Nanobody substitutions against a Hymenobacter DUF4168 domain-containing protein

The target is a DUF4168 domain-containing protein from Hymenobacter, possibly a single domain of it: MTLKPLLLVAGLLAATAPSFAQTTPAAVAAATQTREMAERLKLNEAQYIRLLRVNRTRLDRQQEIELANKTNPARRSTLLAELQGQYEQECSRILSPSQLSQLQQDGSLPTGVANGNG

The starting nanobody, numbered sequentially rather than by an antibody scheme: QVQLQESGGGLEQPGGSLRLSCATSGVTSGILFMGWYRQAPGKQRELVATFSSGGTTNYADFVEGRFTISRDNAKNTVYLQMNGLRPEDTAVYYCHALDIDPRSGDLPKYWGQGTQVTVSS

In silico complex, binder last:
Amino acid sequence: MTLKPLLLVAGLLAATAPSFAQTTPAAVAAATQTREMAERLKLNEAQYIRLLRVNRTRLDRQQEIELANKTNPARRSTLLAELQGQYEQECSRILSPSQLSQLQQDGSLPTGVANGNG
Amino acid sequence: QVQLQESGGGLEQPGGSLRLSCATSGVTSGILFMGWYRQAPGKQRELVATFSSGGTTNYADFVEGRFTISRDNAKNTVYLQMNGLRPEDTAVYYCHALDIDPRSGDLPKYWGQGTQVTVSS
């Protein structure tokens, strides 16, 4: 029995709670991934801030797609592939050509597509 | 909980020098970036120089090699050595820090009160 109280809570509640009550796994994962990228790629502050925002949005959306499509792997893969394309486009607008080349050659782009073969 | 305190501003002649200091206090898990921004009257605040926790420095193009950012980790202090001052360098200079909240992943920004640098002929 799959309850949808998580989706209803996420869709109905405004973020009015104190900031410490707003901790999310996606926010923590985004911070971890962005820190690793920054150290490897020598990101400047503007790049760091922009990529953290991109990673946070991507990871939130990835989790939403996975939860909403648990029993539909074809649709899940399609949506994750679209998300990966958007993510790669955002990275190309933020990173220098040399940073982007290094990230792609290392195969270390954090993505749900790597998990889902999207 | 990071507090930043600037000092070292003042009045100088063109071609002169000033050294700005920014002392850091408060509890943090780790500051990711520190540096300096400036704001001239009627203009938006703009980057001057930053120093990352990994040692990477970044300077705005208008610096043209005249300013040097450095740090003294023992004193939790970041410096901006400003040489070859020009009248267009006249602005309030703000110390800036970007921290990370390890629980939420948020990137809190901290600003000092600002220190006035005036370069006049």
């Amino acid at each position: 029995m799959t309850l949808k109280p998580l989706l209803l809570v996420a869709g109905l509640l405004a973020a009015t709670a104190p900031s410490f009550a707003q901790t999310t796994p996606a926010a923590v994962a985004a911070a971890t991934q962005t820190r690793e990228m920054a150290e490897r790629l020598k990101l400047n502050e503007a790049q760091y801030i922009r990529l953290l925002r991109v990673n946070r949005t991507r990871l939130d959306r990835q989790q939403e797609i996975e939860l909403a499509n648990k029993t539909n792997p074809a649709r899940r893969s399609t949506l994750l592939a679209e998300l990966q394309g958007q993510y790669e486009q955002e990275c190309s607008r933020i990173l220098s050509p040399s940073q982007l080349s290094q990230l792609q050659q290392d195969g270390s782009l954090p993505t749900g597509v790597a998990n889902g073969n999207g | 909980q990071v507090q930043l305190q600037e000092s070292g501003g003042g009045l100088e002649q063109p071609g002169g020098s000033l050294r700005l200091s920014c002392a850091t206090s408060g509890v943090t898990s780790g500051i990711l970036f520190m540096g300096w921004y400036r704001q001239a009257p009627g203009k938006q605040r703009e980057l001057v120089a930053t120093f990352s926790s990994g040692g990477t420095t970044n300077y705005a193009d208008f610096v043209e090699g005249r300013f040097t950012i450095s740090r003294d980790n023992a004193k939790n202090t970041v410096y901006l050595q400003m040489n070859g001052l020009r009248p267009e360098d006249t602005a309030v200079y703000y110390c800036h820090a970007l921290d990370i909240d390890p629980r939420s992943g948020d990137l809190p920004k901290y600003w000092g009160q600002g220190t006035q640098v005036t370069v006049s002929s």

All structures and binding outcomes here are predicted by computation, and none is measured.

The first mutant is p.Phe33Lys, made on the starting nanobody, which is the template until a mutant scores above it. Phe33, in CDR1, lies against the target's Asn44, Glu45 and Tyr48. The mutant scores below the template and is dropped. It has no reliably modelled position on the target. A lysine could in principle pair with Glu45, but a thin, charged chain is probably a poor replacement for the broad face of the ring.

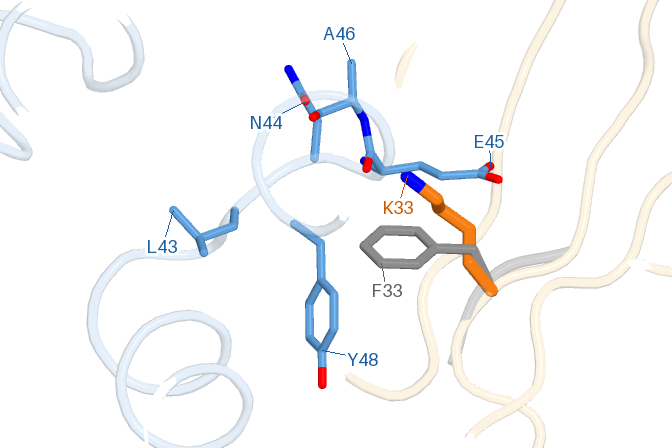
Binder p.Phe33Lys laid onto the template's pose near target Asn44, Glu45 and Tyr48, with the old side chain gray, the new one orange and target residues blue. The close-ups each come from a single predicted structure, whose polar contacts are dashed; the description keeps to bonds found in a majority of the models.

In p.Asn58Leu + p.Lys109Tyr, the CDR2 asparagine being replaced rests on target Asn44, and the CDR3 lysine only grazes target Ile49. The pair scores below the template. Its placement is uncertain, so no new contacts can be described. Losing a polar side chain beside Asn44 may be costly, as may adding a ring near Ile49, and the two effects cannot be separated.

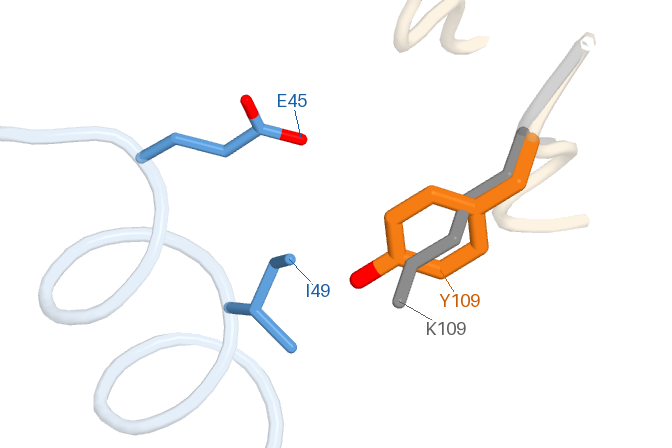
Binder p.Lys109Tyr, overlaid on the template's pose, with target Glu45 and Ile49.

The substitution p.Asp106Lys reverses the charge of a CDR3 residue that has no lasting contact with the target. It scores below the template, and the nanobody no longer settles into a dependable pose. Direct contacts do not explain this result. The aspartate might help shape the loop or contribute a favorable charge at longer range.

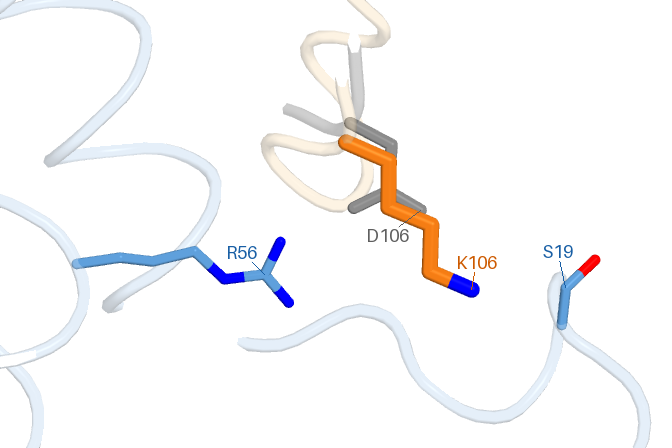
Binder p.Asp106Lys, overlaid on the template's pose, with target Ser19 and Arg56.

Two CDR3 positions change in p.Ile100Met + p.Ser104Asp. Ile100 brushes target Tyr48, while Ser104 lightly touches target Thr23 and Ala27. The mutant scores about level with the template and is not kept. Those faint contacts persist, with Met100 now just reaching target Arg35 and Asp104 just reaching target Arg56. Binder Phe33 also gains packing against target Leu43. No salt bridge appears between Asp104 and Arg56, and the added contacts may be too slight to matter.

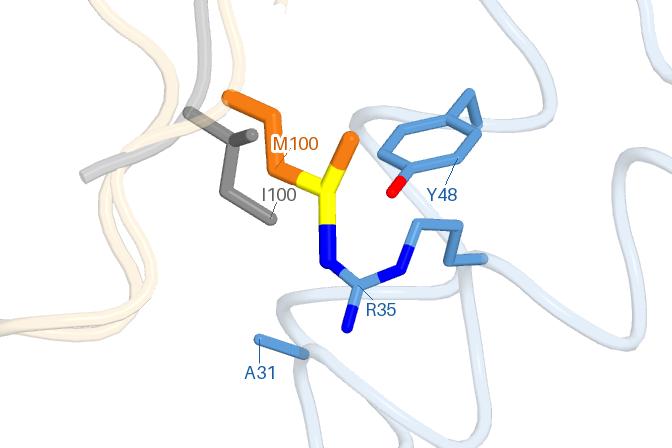
Binder p.Ile100Met with target Ala31, Arg35 and Tyr48.

The mutant p.Leu107Phe enlarges a CDR3 leucine that sits on Ile49 and Leu52, a hydrophobic patch on a target helix. The result scores below the template. No trustworthy pose emerges for it. Since phenylalanine is also hydrophobic, the likely difficulty is shape, with a rigid ring fitting this patch less well than a smaller, branched chain.

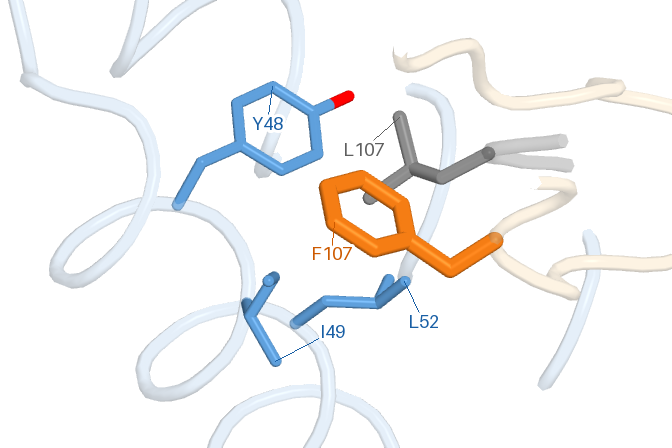
Binder p.Leu107Phe with target Tyr48, Ile49 and Leu52.

With p.Phe33Thr + p.Leu98Tyr, a ring is removed from CDR1 and another is added to CDR3. Phe33 covers target Asn44, Glu45 and Tyr48, and Leu98 leans on target Glu45 and Ile49. This combination scores below the template and cannot be placed with confidence. Threonine may leave a gap and tyrosine may crowd the helix, though either substitution alone could account for the loss.

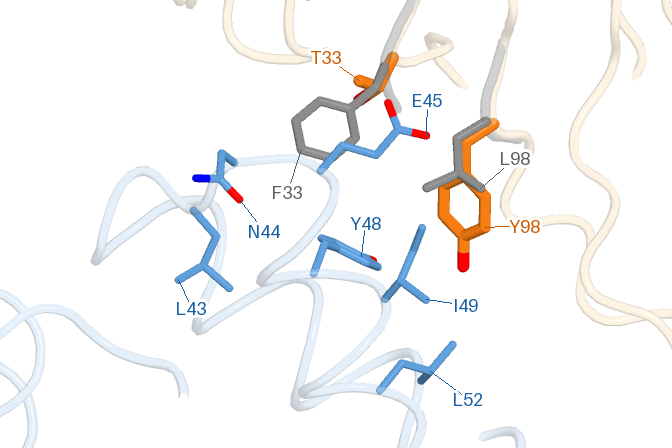
Binder p.Phe33Thr + p.Leu98Tyr, overlaid on the template's pose, with target Asn44, Glu45, Tyr48 and Ile49.

In CDR2, p.Asn58His replaces the asparagine that rests on target Asn44. It scores above the template and becomes the new one. His58 keeps the Asn44 contact and adds a hydrogen bond to the backbone of target Lys42. Loops often leave backbone groups free for a partner, and histidine, which is polar and reaches a little farther than asparagine, seems suited to finding one here.

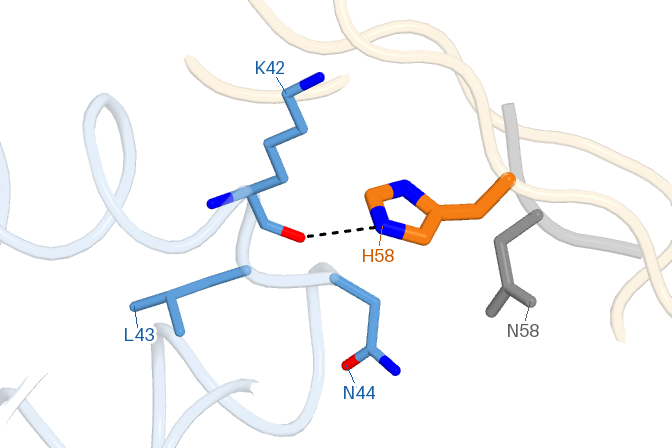
Binder p.Asn58His with target Lys42, Leu43 and Asn44.

On the His58 template, p.Leu98Gly + p.Leu107Phe alters both CDR3 leucines. Leu98 contacts target Glu45 and Ile49, and Leu107 here contacts target Tyr48, Ile49 and Leu52. The mutant scores below the template, with no well-defined pose. Glycine removes a packing side chain and may loosen the loop, but Phe107 is already unfavorable alone on the starting nanobody, so the share due to Gly98 is unknown.

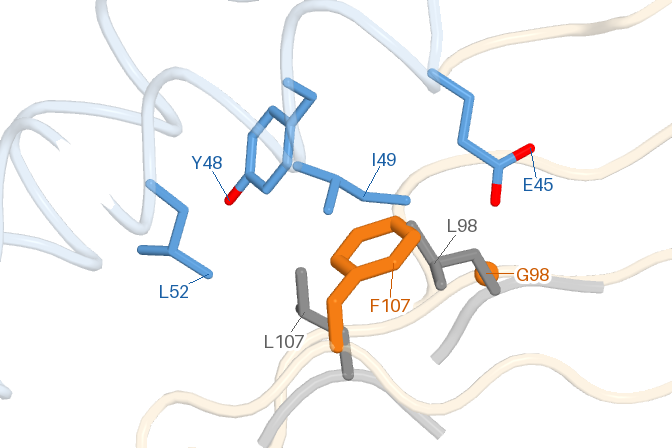
Binder p.Leu98Gly + p.Leu107Phe with target Glu45, Tyr48, Ile49 and Leu52.

The substitution p.Leu32Val shortens a CDR1 side chain that lies against target Tyr48. It scores roughly even with the template, which keeps its leucine. Val32 still meets Tyr48, and the nanobody shifts on the target. Either aliphatic side chain appears able to serve against the tyrosine, perhaps because the shift makes up for the shorter reach.

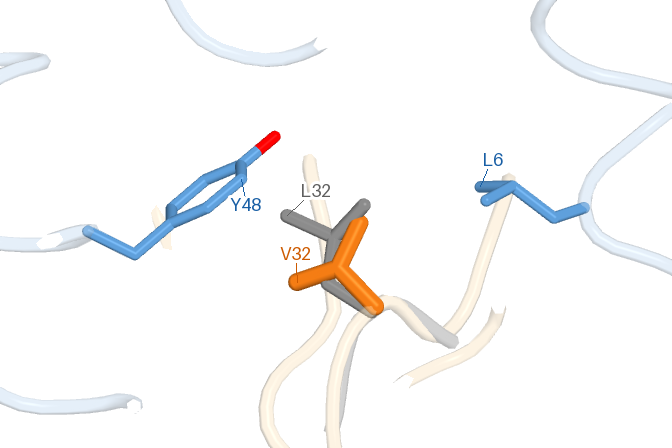
Binder p.Leu32Val with target Leu6 and Tyr48, the old binder overlaid on the new pose.

In p.Gly30Asn + p.His58Asn, a CDR1 glycine with no stable target contact changes along with the histidine that touches target Asn44 and bonds to the backbone of target Lys42. The two together score about the same as the template, so Gly30 and His58 stay. Asn30 finds no steady partner, and Asn58 keeps the packing but loses the hydrogen bond. The contacts do not explain why this reversal costs so little. Asn30 may compensate indirectly, or the advantage of histidine may be modest.

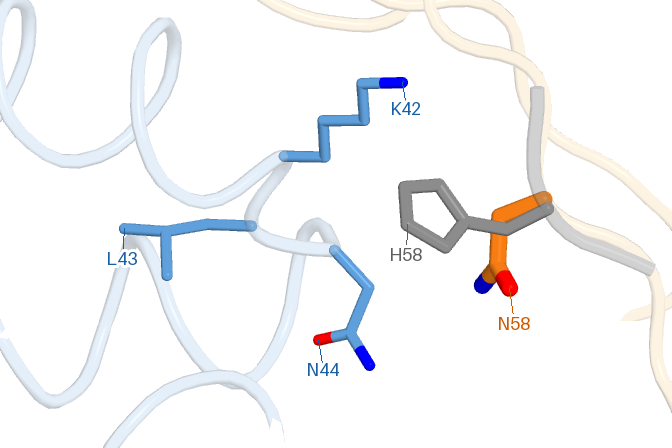
Binder p.His58Asn with target Lys42, Leu43 and Asn44.

The mutant p.Asp99Ser + p.Ser104Thr lies within CDR3, where Asp99 makes no persistent target contact and Ser104 skims target Arg56. It scores above the template, and both substitutions are carried forward. Ser99 likewise lacks a steady contact, while Thr104 forms a backbone hydrogen bond with Arg56. The branched threonine may steady the loop, or removing the charge at position 99 may help it settle. Neither is tested alone, so the gain belongs to the pair.

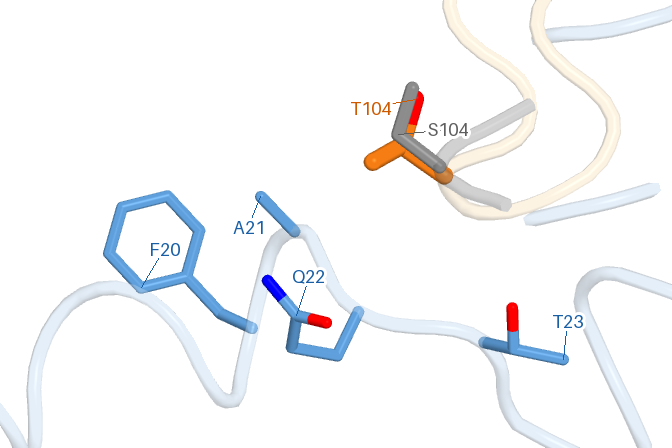
Binder p.Ser104Thr with target Phe20, Ala21, Gln22 and Thr23.

Also in CDR3, p.Arg103Ser replaces an arginine whose backbone is hydrogen-bonded to the backbone of target Thr23. The mutant scores on a par with the template and is not adopted. Ser103 loses that bond and only brushes target Gln22 and Thr23. This suggests that neither the bond nor the long, positive side chain adds much to predicted binding.

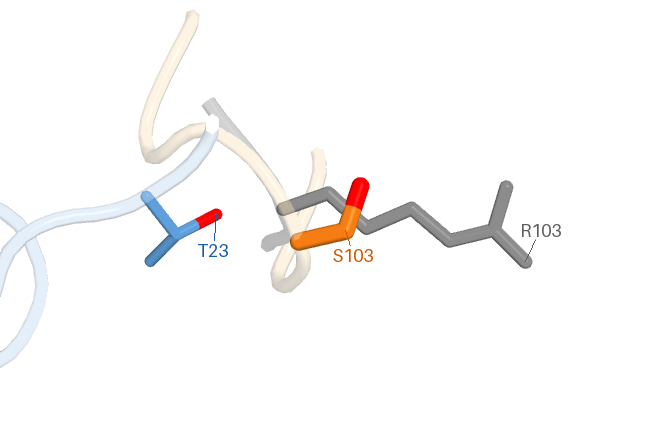
Binder p.Arg103Ser with target Thr23.

The substitution p.Thr50Ser takes a methyl group from a CDR2 residue in marginal contact with target Glu45. Mutant and template score about alike, and Thr50 stays. Ser50 has no regular contact with the target, so the light touch it gives up is probably unimportant.

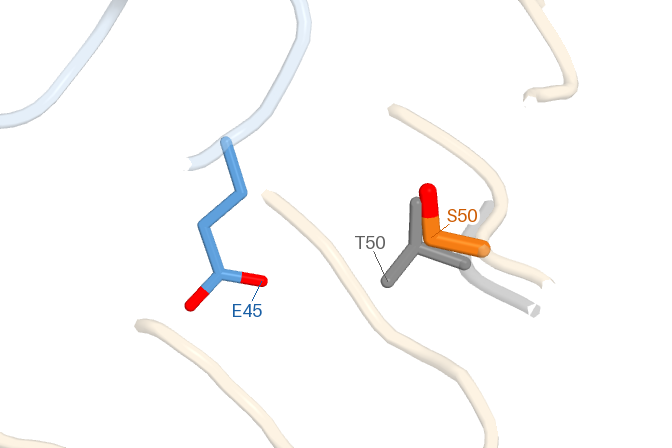
Binder p.Thr50Ser with target Glu45.

In p.Phe33Tyr + p.Lys109Phe, a hydroxyl is added to the ring that covers target Asn44, Glu45 and Tyr48, and the lysine that grazes target Ile49 becomes aromatic. This mutant scores far below the template. The modelling gives it no convincing position. There may be no room for a hydroxyl at position 33, or position 109 may be unsuited to a ring. Both positions also change in earlier losing mutants, so neither explanation can be ruled out.

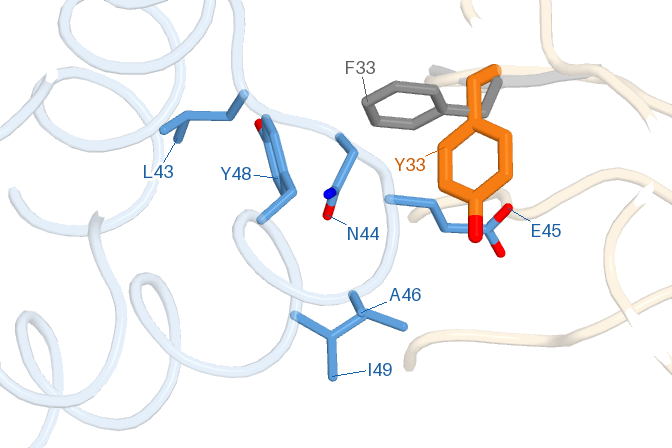
Binder p.Phe33Tyr, overlaid on the template's pose, with target Asn44, Glu45, Tyr48 and Ile49.

The CDR3 leucines change in p.Leu98Ser + p.Leu107Ile. Leu98 presses against target Glu45 and Ile49, and Leu107 against target Ile49 and Leu52. The pair scores below the template by a wide margin, and its pose is unresolved. Serine is small and polar, and isoleucine branches closer to the backbone than leucine does. Together they plausibly disrupt the hydrophobic cover over Ile49, although their separate costs are unknown.

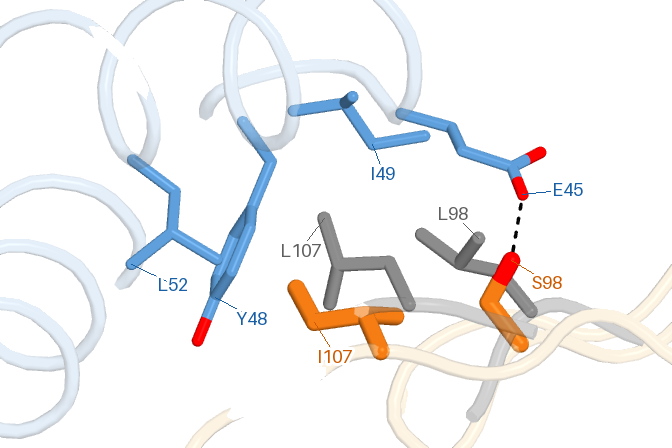
Binder p.Leu98Ser + p.Leu107Ile with target Glu45, Tyr48, Ile49 and Leu52.

The mutant p.Leu32Val + p.Ser53Glu changes the CDR1 leucine that meets target Tyr48 and a CDR2 serine with no steady partner on the target. It scores above the template and takes its place. Val32 stays on Tyr48, while Glu53 lies against target Arg35 and forms a salt bridge with it. Elsewhere, the binder's framework Tyr37 gains a hydrogen bond to target Glu45, and binder Ile100 now packs against target Ala31 and Tyr48. Because Val32 alone makes little difference on an earlier template, the new charge pair is the likelier source of the gain, but Glu53 is not tested by itself.

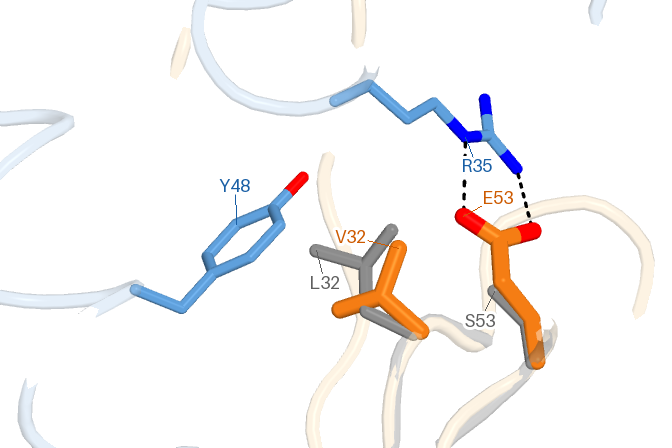
Binder p.Leu32Val + p.Ser53Glu with target Arg35 and Tyr48, the old binder overlaid on the new pose.

On this template, p.Ile100Met replaces a CDR3 isoleucine that contacts target Ala31, Tyr48 and Leu52. The mutant scores above the template and is kept. Met100 retains Ala31 and Tyr48 and exchanges Leu52 for target Arg35. Its longer, flexible chain may fit along the nonpolar stem of the arginine. The same substitution brings no gain when paired with p.Ser104Asp on the starting nanobody, where it only just reaches Arg35. Binder Glu53 may now hold that arginine in place, or Asp104 may mask a benefit in the earlier mutant.

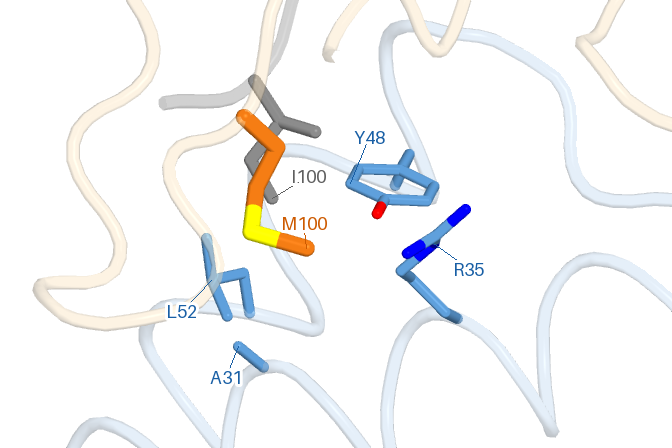
Binder p.Ile100Met with target Ala31, Arg35, Tyr48 and Leu52.

The best design overall is p.Leu32Val + p.Ser53Glu + p.Asn58His + p.Asp99Ser + p.Ile100Met + p.Ser104Thr. It scores far above the starting nanobody, and its interface is predicted with confidence.

Its sequence is: QVQLQESGGGLEQPGGSLRLSCATSGVTSGIVFMGWYRQAPGKQRELVATFSEGGTTHYADFVEGRFTISRDNAKNTVYLQMNGLRPEDTAVYYCHALSMDPRTGDLPKYWGQGTQVTVSS

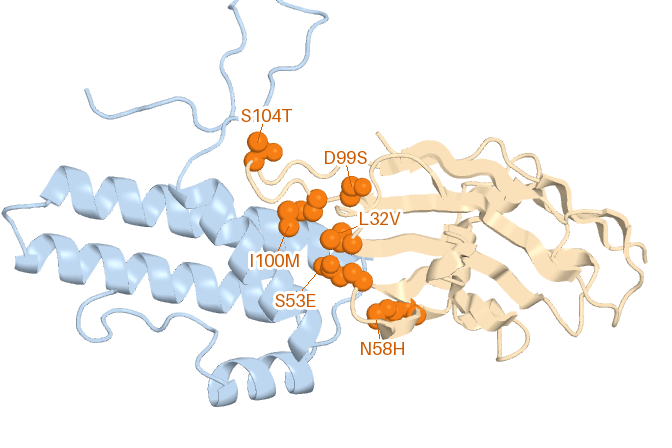
The whole final complex, with the target pale blue, the binder pale orange and the side chains that differ from the start as orange spheres.

Against this target, the predictions favor closely fitted hydrophobic side chains on the helix bearing Glu45, Tyr48, Ile49 and Leu52. The binder supplies Phe33, Leu98 and Leu107, and every mutant that alters any of them scores below its template, although Leu98 is only ever changed alongside another residue. Binder position 32 accepts leucine or valine against Tyr48. Binder His96 and Tyr37 provide hydrogen bonds to target Glu45, but neither is varied.

Around that core, the predictions favor glutamate at binder position 53 to pair with target Arg35 and, in that setting, methionine at 100 to span target Ala31, Arg35 and Tyr48. Histidine at 58 reaches the backbone of target Lys42, a residue that binder Thr56 also touches, though the benefit of histidine is less certain. Binder Ser99 and Thr104 are favored as a pair. In the final model Thr104 rests on target Ala21, so its bond to Arg56 is not a fixed feature. Binder positions 50 and 103 tolerate serine.

The predictions argue against lysine at binder positions 33 or 106 and phenylalanine at 107. On the evidence of combined substitutions only, they also discourage threonine or tyrosine at 33, leucine at 58, glycine, serine or tyrosine at 98, isoleucine at 107, and an aromatic residue at 109. Overall, they favor preserving the shape of the hydrophobic core and adding complementary contacts at its edges.